How can a binder cover the greasy side chains of a helical surface while also satisfying the charges among them? That is the problem posed by this site on a Paracoccus anti-sigma regulatory factor (Ser/Thr protein kinase), where leucines and isoleucines lie near acids and arginines. The binder is a nanobody. All structures and outcomes here are computed, so however reasonable they look, they remain unmeasured predictions.

Target sequence: MSLQQDMRPDLAEVDRIVPAMLATLSDALSEDRLSTVEICLAEALTNAVNHARASQTQSAIHITAQILADSVRIEIIDAGRQSPSDLYTDVTDLGDIDPMDENGRGIPLISQLADEVQFTPAEGRNRLCLSFNRGNGA

Starting nanobody: EVQLLESGGGEVQPGGSLRLSCAASGFTLSEYDLHWYRQAPGKQREWVSTISRYGGTIYAESVKGRFTISRDNAKNTLYLQMSSLRAEDTAVYYCARYDEQEPYSDVWGQGTLVTVKP

Backbone model:
Amino acid sequence: MSLQQDMRPDLAEVDRIVPAMLATLSDALSEDRLSTVEICLAEALTNAVNHARASQTQSAIHITAQILADSVRIEIIDAGRQSPSDLYTDVTDLGDIDPMDENGRGIPLISQLADEVQFTPAEGRNRLCLSFNRGNGA
Amino acid sequence: EVQLLESGGGEVQPGGSLRLSCAASGFTLSEYDLHWYRQAPGKQREWVSTISRYGGTIYAESVKGRFTISRDNAKNTLYLQMSSLRAEDTAVYYCARYDEQEPYSDVWGQGTLVTVKP
């Protein structure tokens, strides 16, 4: 089963899309996994809106969700030009960063919480792919 | 001015409980995802728990079942209820907010020390 959603690159759209996606996924994931997906999806869509703002584009952000036998896979495509290539990298490199002194950088919770993360920055289309193992459905 | 201020840290025996508070000023706490992190001396910063602005809660595996994140919107305050504390929970605990308008910019508190004595 799959779900497709488009949203304007607007933070208010995150508040619409996240609950709608969770309602669709509620039968496929345990409550703990739904909360994980909620948080990752909210952060990923916020990042996608910020990419679009930085590129001054009004092109839609595209979201797909696929319910597979062992996992849920979510894909997000934004029309931003370029994101930092390490935006979703392994957070073990962040241990050298003093959060009390750090300006302008967040720690992407997605890379700590999703079971798989693939990020493909490309000219005018950033593609983020997230996988979440199904809880009691494994 | 946007600020976060942690309190409630202290010394506790193994198996004990503490409640940490994080008072927010300069913004409405319920409009953001809110996080607890901790850092033991000589260790990397470790994520502990998150409460989403939609009410979902998640926990690191090491604290699941022992810690509870919550918020009180009327007091603009985030909480971390810690129980069944262990020596490895000894750390400085920080609350944090992701700033959606300035990517990669977080607002952090100054931290509150929790010490679990053996």

Numbering runs sequentially along each chain, without an antibody scheme. Replacements are always in the binder. Each design is built from and compared with the reference, the best design so far, which is initially the starting nanobody.

## Design 1

Problem: What do R53Y and I58T in CDR2 do together with Y98L in CDR3?

Solution: They cause a large predicted loss. In the reference, binder I58 rests against target S35, T36, I39 and L113, while the other two positions only graze the surface. Threonine may cover that patch less well, but no reliable pose emerges to show which replacement matters.

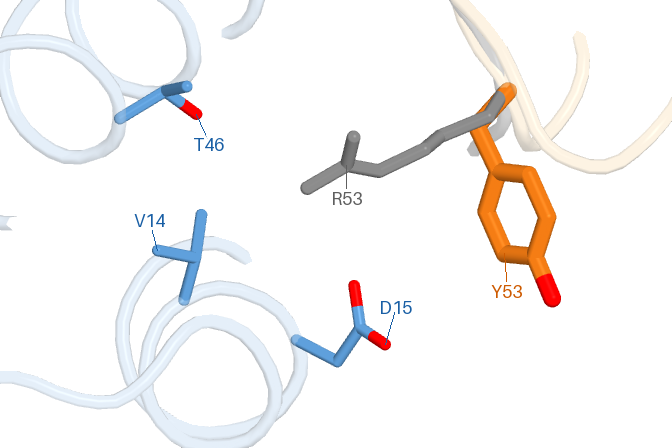
R53Y overlaid on the reference pose, with the old side chain gray, the new one orange, and target V14, D15 and T46 blue. Throughout, dashed lines are the polar contacts of just the one model drawn; a bond that most other predictions lack is treated as absent in the text.

## Design 2

Problem: How does CDR2 respond to Y54W, G56S and I58D?

Solution: Predicted binding is greatly reduced, and the binder cannot be placed with confidence. In the reference, binder Y54 hydrogen-bonds to target D15, and the binder's G56 backbone to target E38. An aspartate at 58 might be costly beside hydrophobic target I39 and L113, though its effect is not isolated.

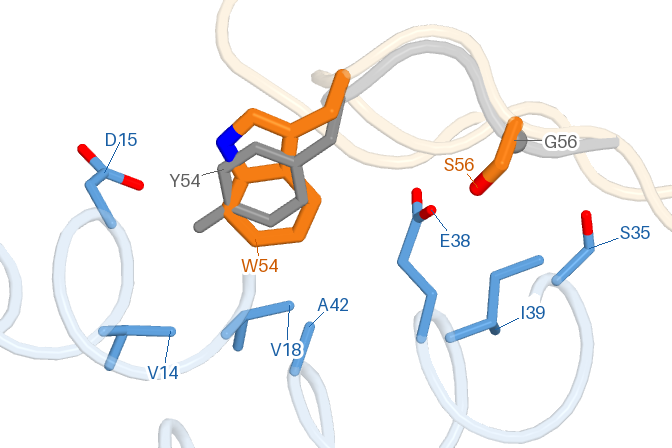
Y54W and G56S overlaid on the reference pose near target D15, V18, S35 and E38.

## Design 3

Problem: What happens with S52N alone in CDR2?

Solution: The design ranks far worse and has no dependable pose. Binder S52 hydrogen-bonds to target E38 and lies against target I39. Asparagine can also form hydrogen bonds, so its greater size or different geometry is the likely difficulty.

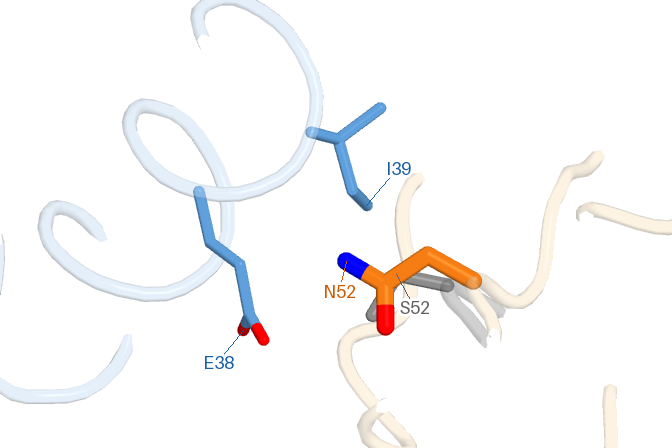
S52N beside target E38 and I39.

## Design 4

Problem: What follows from Y98F, Q101E and Y104T in CDR3?

Solution: Predicted binding is improved, and this becomes the reference. Binder Y98 only brushed target N47, whereas F98 lies against target R105. Binder Q101 had no lasting contact, but E101 meets target L11 and forms a salt bridge with target R53. Binder T104 gives up the tyrosine's contacts with target L87 and R105.

The pose shifts, and binder framework Y37 now hydrogen-bonds to the backbone of target R105. The new charge pair and rearranged packing plausibly help, but no single replacement can take the credit.

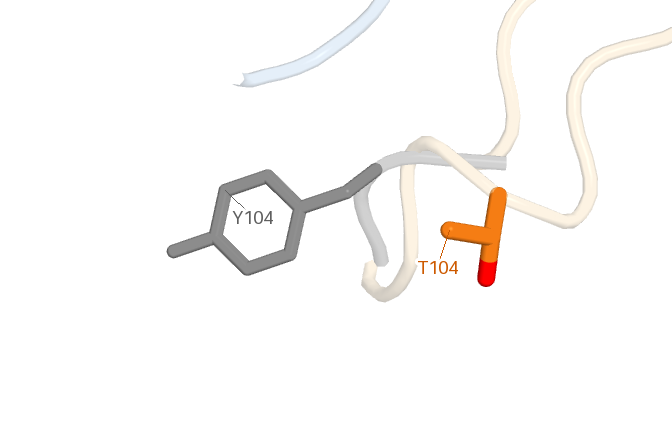
Y104T with the old binder overlaid on the new pose, and no target residue near enough to draw.

## Design 5

Problem: How does G56D in CDR2 fare with F98Y and E100D in CDR3?

Solution: Predicted affinity is much lower. In the reference, the backbones of binder G56 and E100 hydrogen-bond to target E38 and N50, respectively, and binder F98 meets target R105. An acid at 56 could repel target E38, but the pose is too uncertain to confirm this.

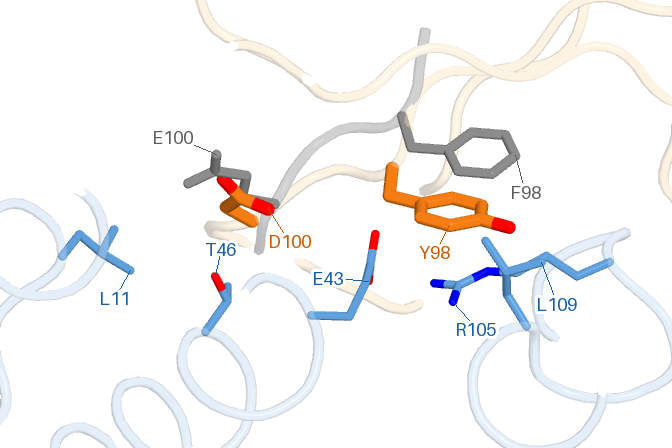
E100D and F98Y with target L11, E43, T46, R105 and L109.

## Design 6

Problem: What do R53K, Y54W and I58N do in CDR2?

Solution: They bring a predicted gain, and all three carry forward. Binder K53 keeps the arginine's salt bridge to target D15. Binder W54 loses the tyrosine's hydrogen bond but still covers target D15, V18, P19 and E38. Where isoleucine only packed, binder N58 hydrogen-bonds to target S35 and T36 while still touching target L113. A neutral amide may suit this partly polar patch, although its contribution is not separated.

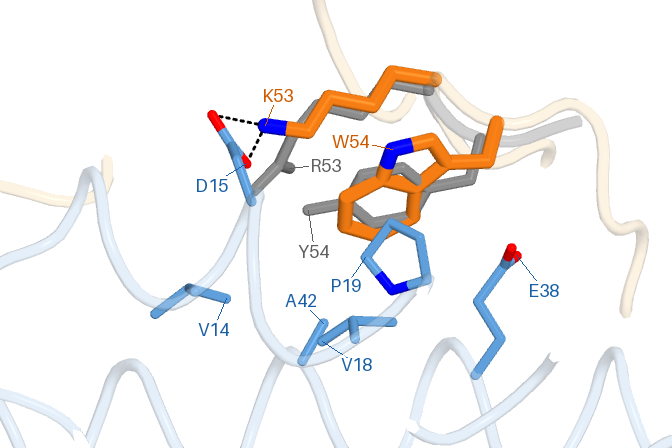
Y54W and R53K with target D15, V18, P19 and E38.

## Design 7

Problem: Where does Y59K in CDR2, with F98Y and D99Y in CDR3, rank?

Solution: It ranks worse. Binder position 59 loses a faint contact with target L113. Positions 98 and 99 still engage target R105, and the tyrosine at 98 also reaches target E43. Elsewhere, binder Y37 and N58 each lose a hydrogen bond to the target backbone, and binder D33 approaches the like charge of target E43. These indirect changes may explain the decline.

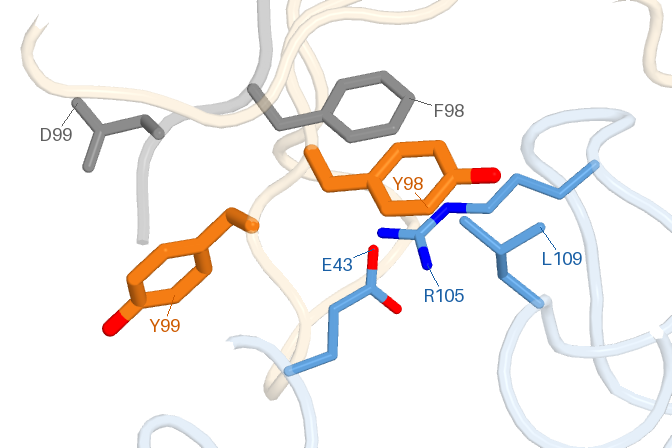
F98Y and D99Y with target E43, R105 and L109.

## Design 8

Problem: What comes of S52K and T57L in CDR2 plus P103H in CDR3?

Solution: The predicted loss is large, leaving no trustworthy pose. In the reference, binder S52 hydrogen-bonds to target E38, binder T57 skims target S35, and binder P103 touches target N103. Lysine could complement the glutamate's charge, but may be too long for the serine's place.

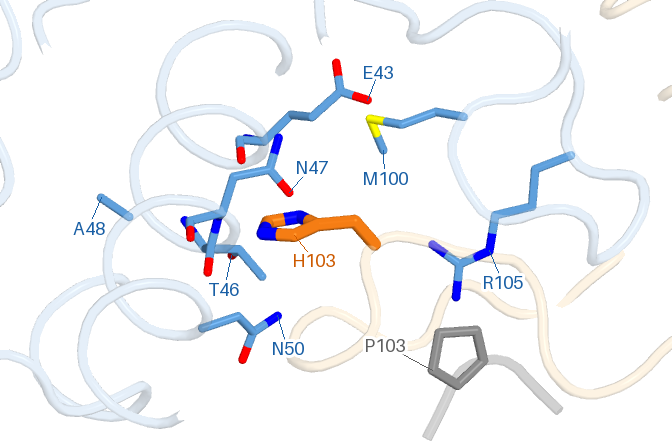
P103H overlaid on the reference pose near target T46, N47, N50 and R105.

## Design 9

Problem: How does CDR3 take F98M, D99Q and E101W?

Solution: Predicted binding is sharply reduced, and the placement is uncertain. Tryptophan cannot reproduce the salt bridge from binder E101 to target R53, and the other replacements alter residues that hold target R105. Either disturbance could contribute.

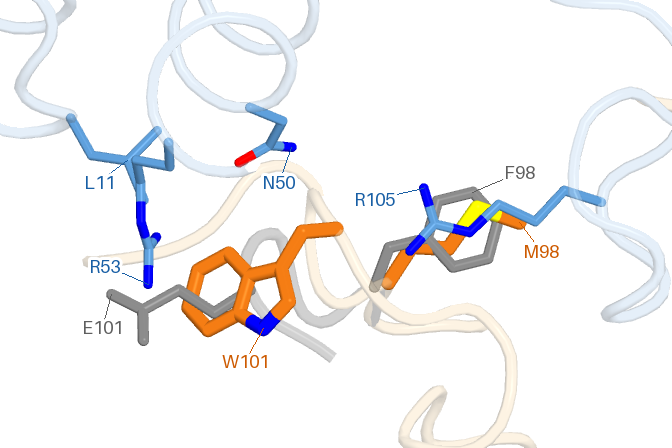
E101W and F98M overlaid on the reference pose near target L11, N50, R53 and R105.

## Design 10

Problem: What does K53R alone change in CDR2?

Solution: Predicted affinity is higher, making this the new reference. Both side chains form a salt bridge with target D15, so charge alone does not explain the result. Binder D33, W47 and P103 gain contacts with target I39, Q112 and R105, respectively, while binder W54 leaves target D15. Arginine's broader charged group may let the binder settle differently.

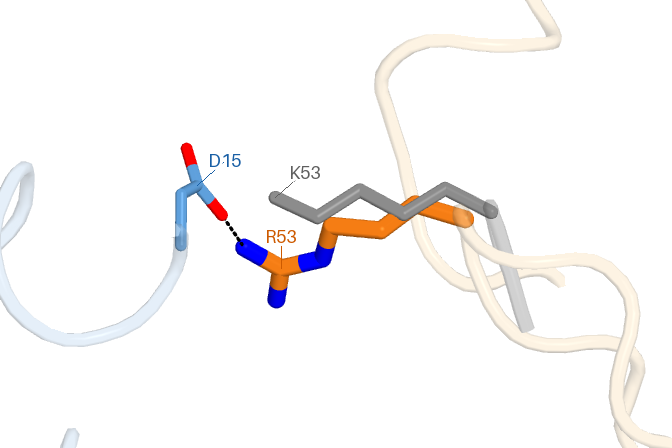
K53R beside target D15.

## Design 11

Problem: What is the effect of S52L, G56D and N58I in CDR2?

Solution: This design ranks far worse. The pose shifts, and all three positions trade hydrogen bonds for packing. Binder L52 and D56 both lie against target E38, the latter bringing a like charge, while binder I58 meets target S35 and I39. Covering the glutamate while removing its partners is probably costly.

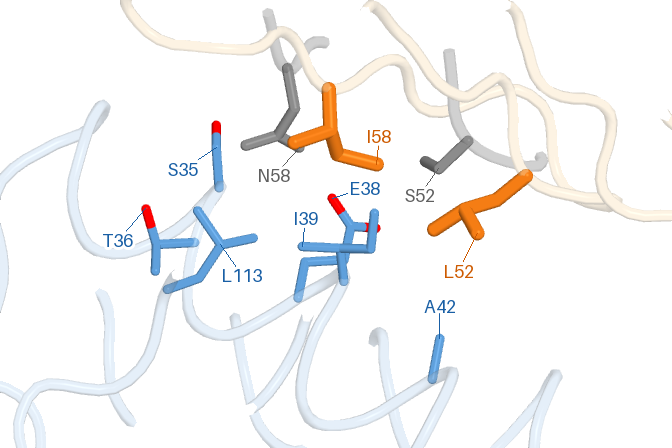
N58I and S52L with target S35, T36, E38 and I39.

## Design 12

Problem: How do L29I, G56S and F98L, one in each CDR, fare?

Solution: Together they give a large predicted loss. Binder position 29 has no lasting contact either way, S56 retains a hydrogen bond to target E38, and the leucine at 98 still meets target R105. The trouble may lie elsewhere: binder Y37 and E100 lose hydrogen bonds, and the latter nears acidic target E43.

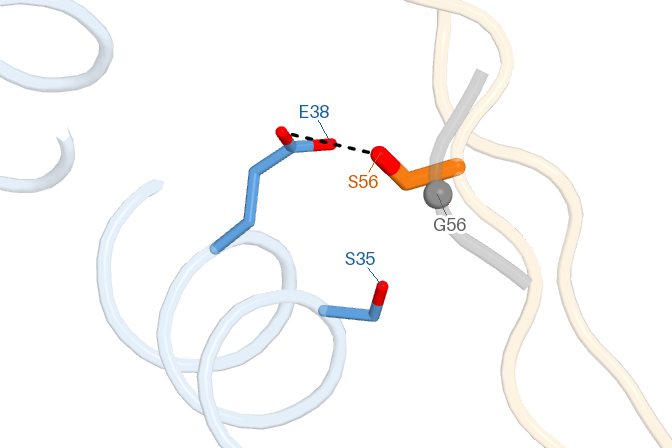
G56S beside target S35 and E38.

## Design 13

Problem: What happens when D33I in CDR1 joins P103Y and D106T in CDR3?

Solution: Predicted affinity is far lower, with no convincing pose. In the reference, binder D33 touches target I39, binder P103 meets target N103 and R105, and binder D106 pairs with that arginine. Removing this charge pair is one plausible cause, and added bulk at 103 is another.

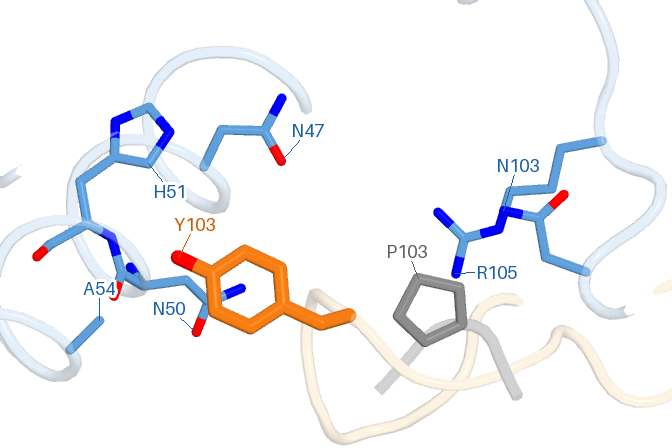
P103Y overlaid on the reference pose near target N47, N50, N103 and R105.

## Design 14

Problem: What does D106E alone do in CDR3?

Solution: Predicted binding is greatly reduced. Binder E106 rests against target N103 instead of forming the aspartate's salt bridge to target R105. Binder D99 also loses its hydrogen bond to that arginine, and binder E101 its salt bridge to target R53. One extra methylene apparently unsettles the loop even though the charge is preserved.

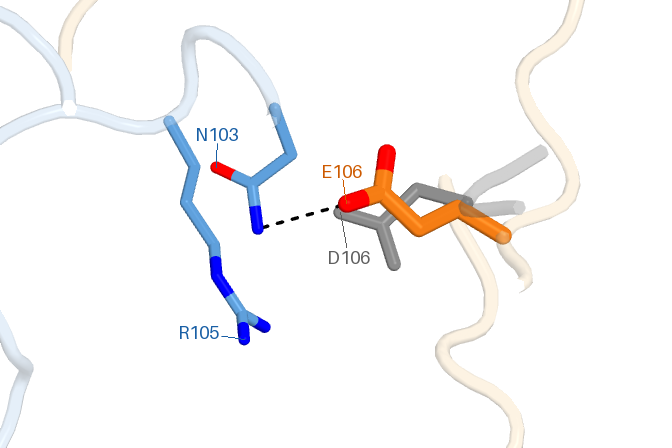
D106E with target N103 and R105.

## Design 15

Problem: How does N58D in CDR2 combine with E100Y and E101Y in CDR3?

Solution: The combination ranks far worse and cannot be reliably positioned. Aspartate lacks the hydrogen-bond donor that binder N58 offers near target S35 and T36. The tyrosines replace one glutamate that contacts target T46 and N50 and another that pairs with target R53. Lost polar partnerships in either loop could be responsible.

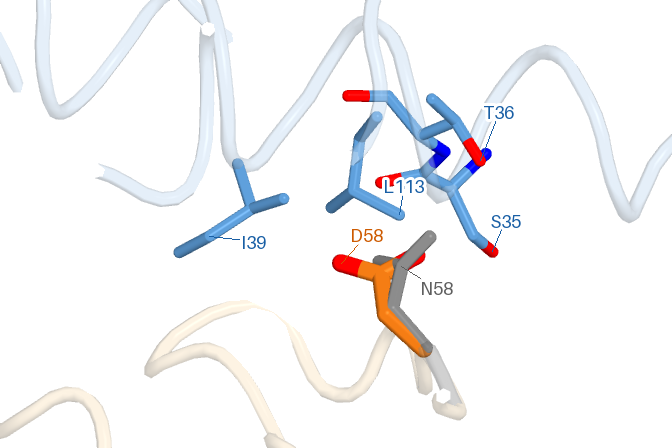
N58D overlaid on the reference pose near target S35, T36, I39 and L113.

## Design 16

Problem: What does F98L in CDR3 do by itself?

Solution: It produces a large predicted loss, without a credible pose. The flat ring of binder F98 probably supports target R105 in a way that branched leucine cannot. This replacement could therefore account for the result of design 12, leaving the effect of G56S there unresolved.

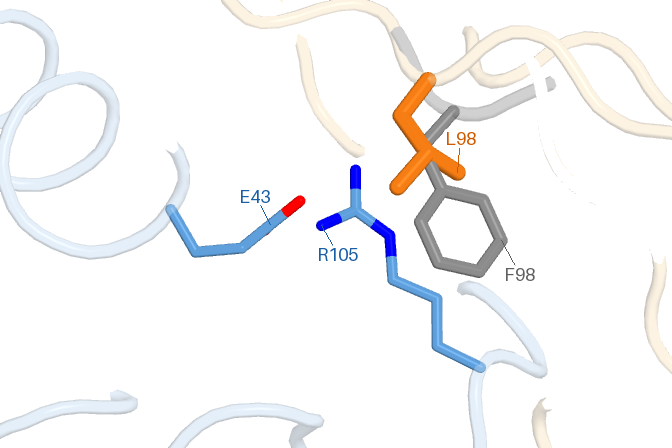
F98L with target E43 and R105.

## Design 17

Problem: How does the single CDR3 replacement D106N fare?

Solution: Predicted affinity is much lower, and the binding geometry is unresolved. Asparagine is about the size of aspartate but cannot form its salt bridge to target R105. Taken with D106E, this suggests that both charge and reach matter.

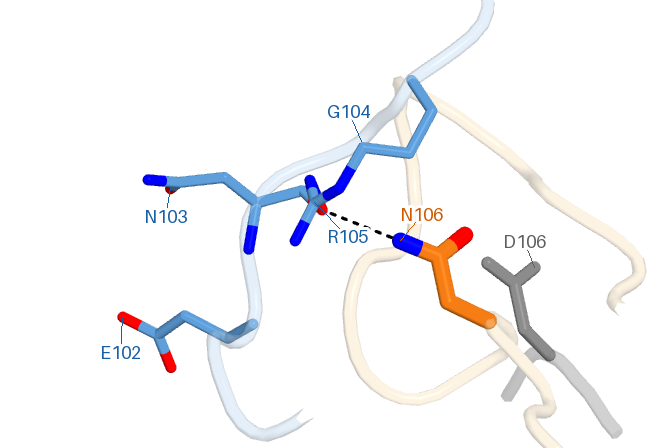
D106N with target E102, N103, G104 and R105.

## Design 18

Problem: What results from W54I and G56N in CDR2 with P103S in CDR3?

Solution: Predicted binding is strongly reduced. In the reference, binder W54 spans target V18, P19, E38 and A42, binder G56 hydrogen-bonds to target E38, and binder P103 touches target N103 and R105. Isoleucine probably covers less than tryptophan, but three replacements and an uncertain pose leave the cause open.

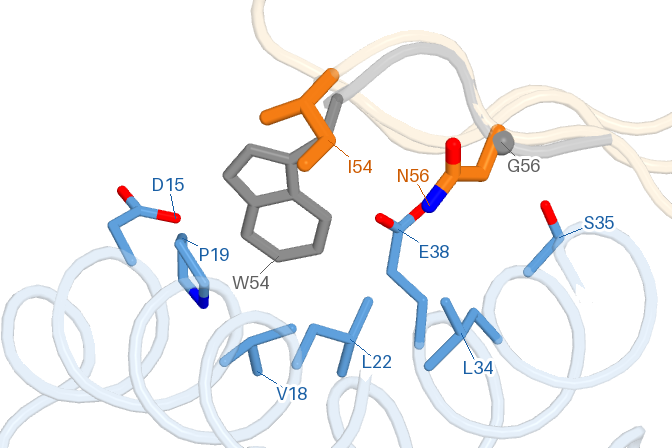
W54I and G56N overlaid on the reference pose near target V18, P19, S35 and E38.

## What the target wants

Design 10 is the best overall and ranks far better than the start, with a confidently predicted interface. It carries Y54W, I58N, Y98F, Q101E and Y104T, with binder position 53 back at arginine.

Final nanobody: EVQLLESGGGEVQPGGSLRLSCAASGFTLSEYDLHWYRQAPGKQREWVSTISRWGGTNYAESVKGRFTISRDNAKNTLYLQMSSLRAEDTAVYYCARFDEEEPTSDVWGQGTLVTVKP

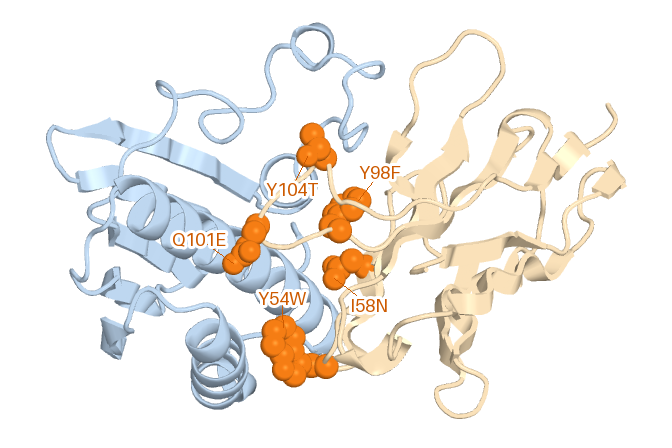
The final complex, with the target pale blue, the binder pale orange, and side chains that differ from the start as orange spheres.

In CDR2, the predictions favor a small serine at 52 to hydrogen-bond with target E38, and arginine over lysine at 53 to pair with target D15. Single replacements support both. Evidence from combinations also favors a broad aromatic at 54 over target V18 and P19, glycine at 56 beside target E38, and a neutral amide at 58 facing target S35 and T36.

In CDR3, the predictions favor surrounding target R105 with phenylalanine at 98 and aspartate at 106, again supported by single replacements. Binder P103, the D99 backbone and framework Y37 complete that setting. Glutamate at 101, assessed only in combinations, pairs with target R53, while binder framework W47 covers target L109, Q112 and L113.

The predictions most clearly disfavor asparagine at 52, leucine at 98, and lengthening or neutralizing the acid at 106. With less certainty, they also argue against other bulky residues at 52 and against bringing binder acids close to target E38 or E43.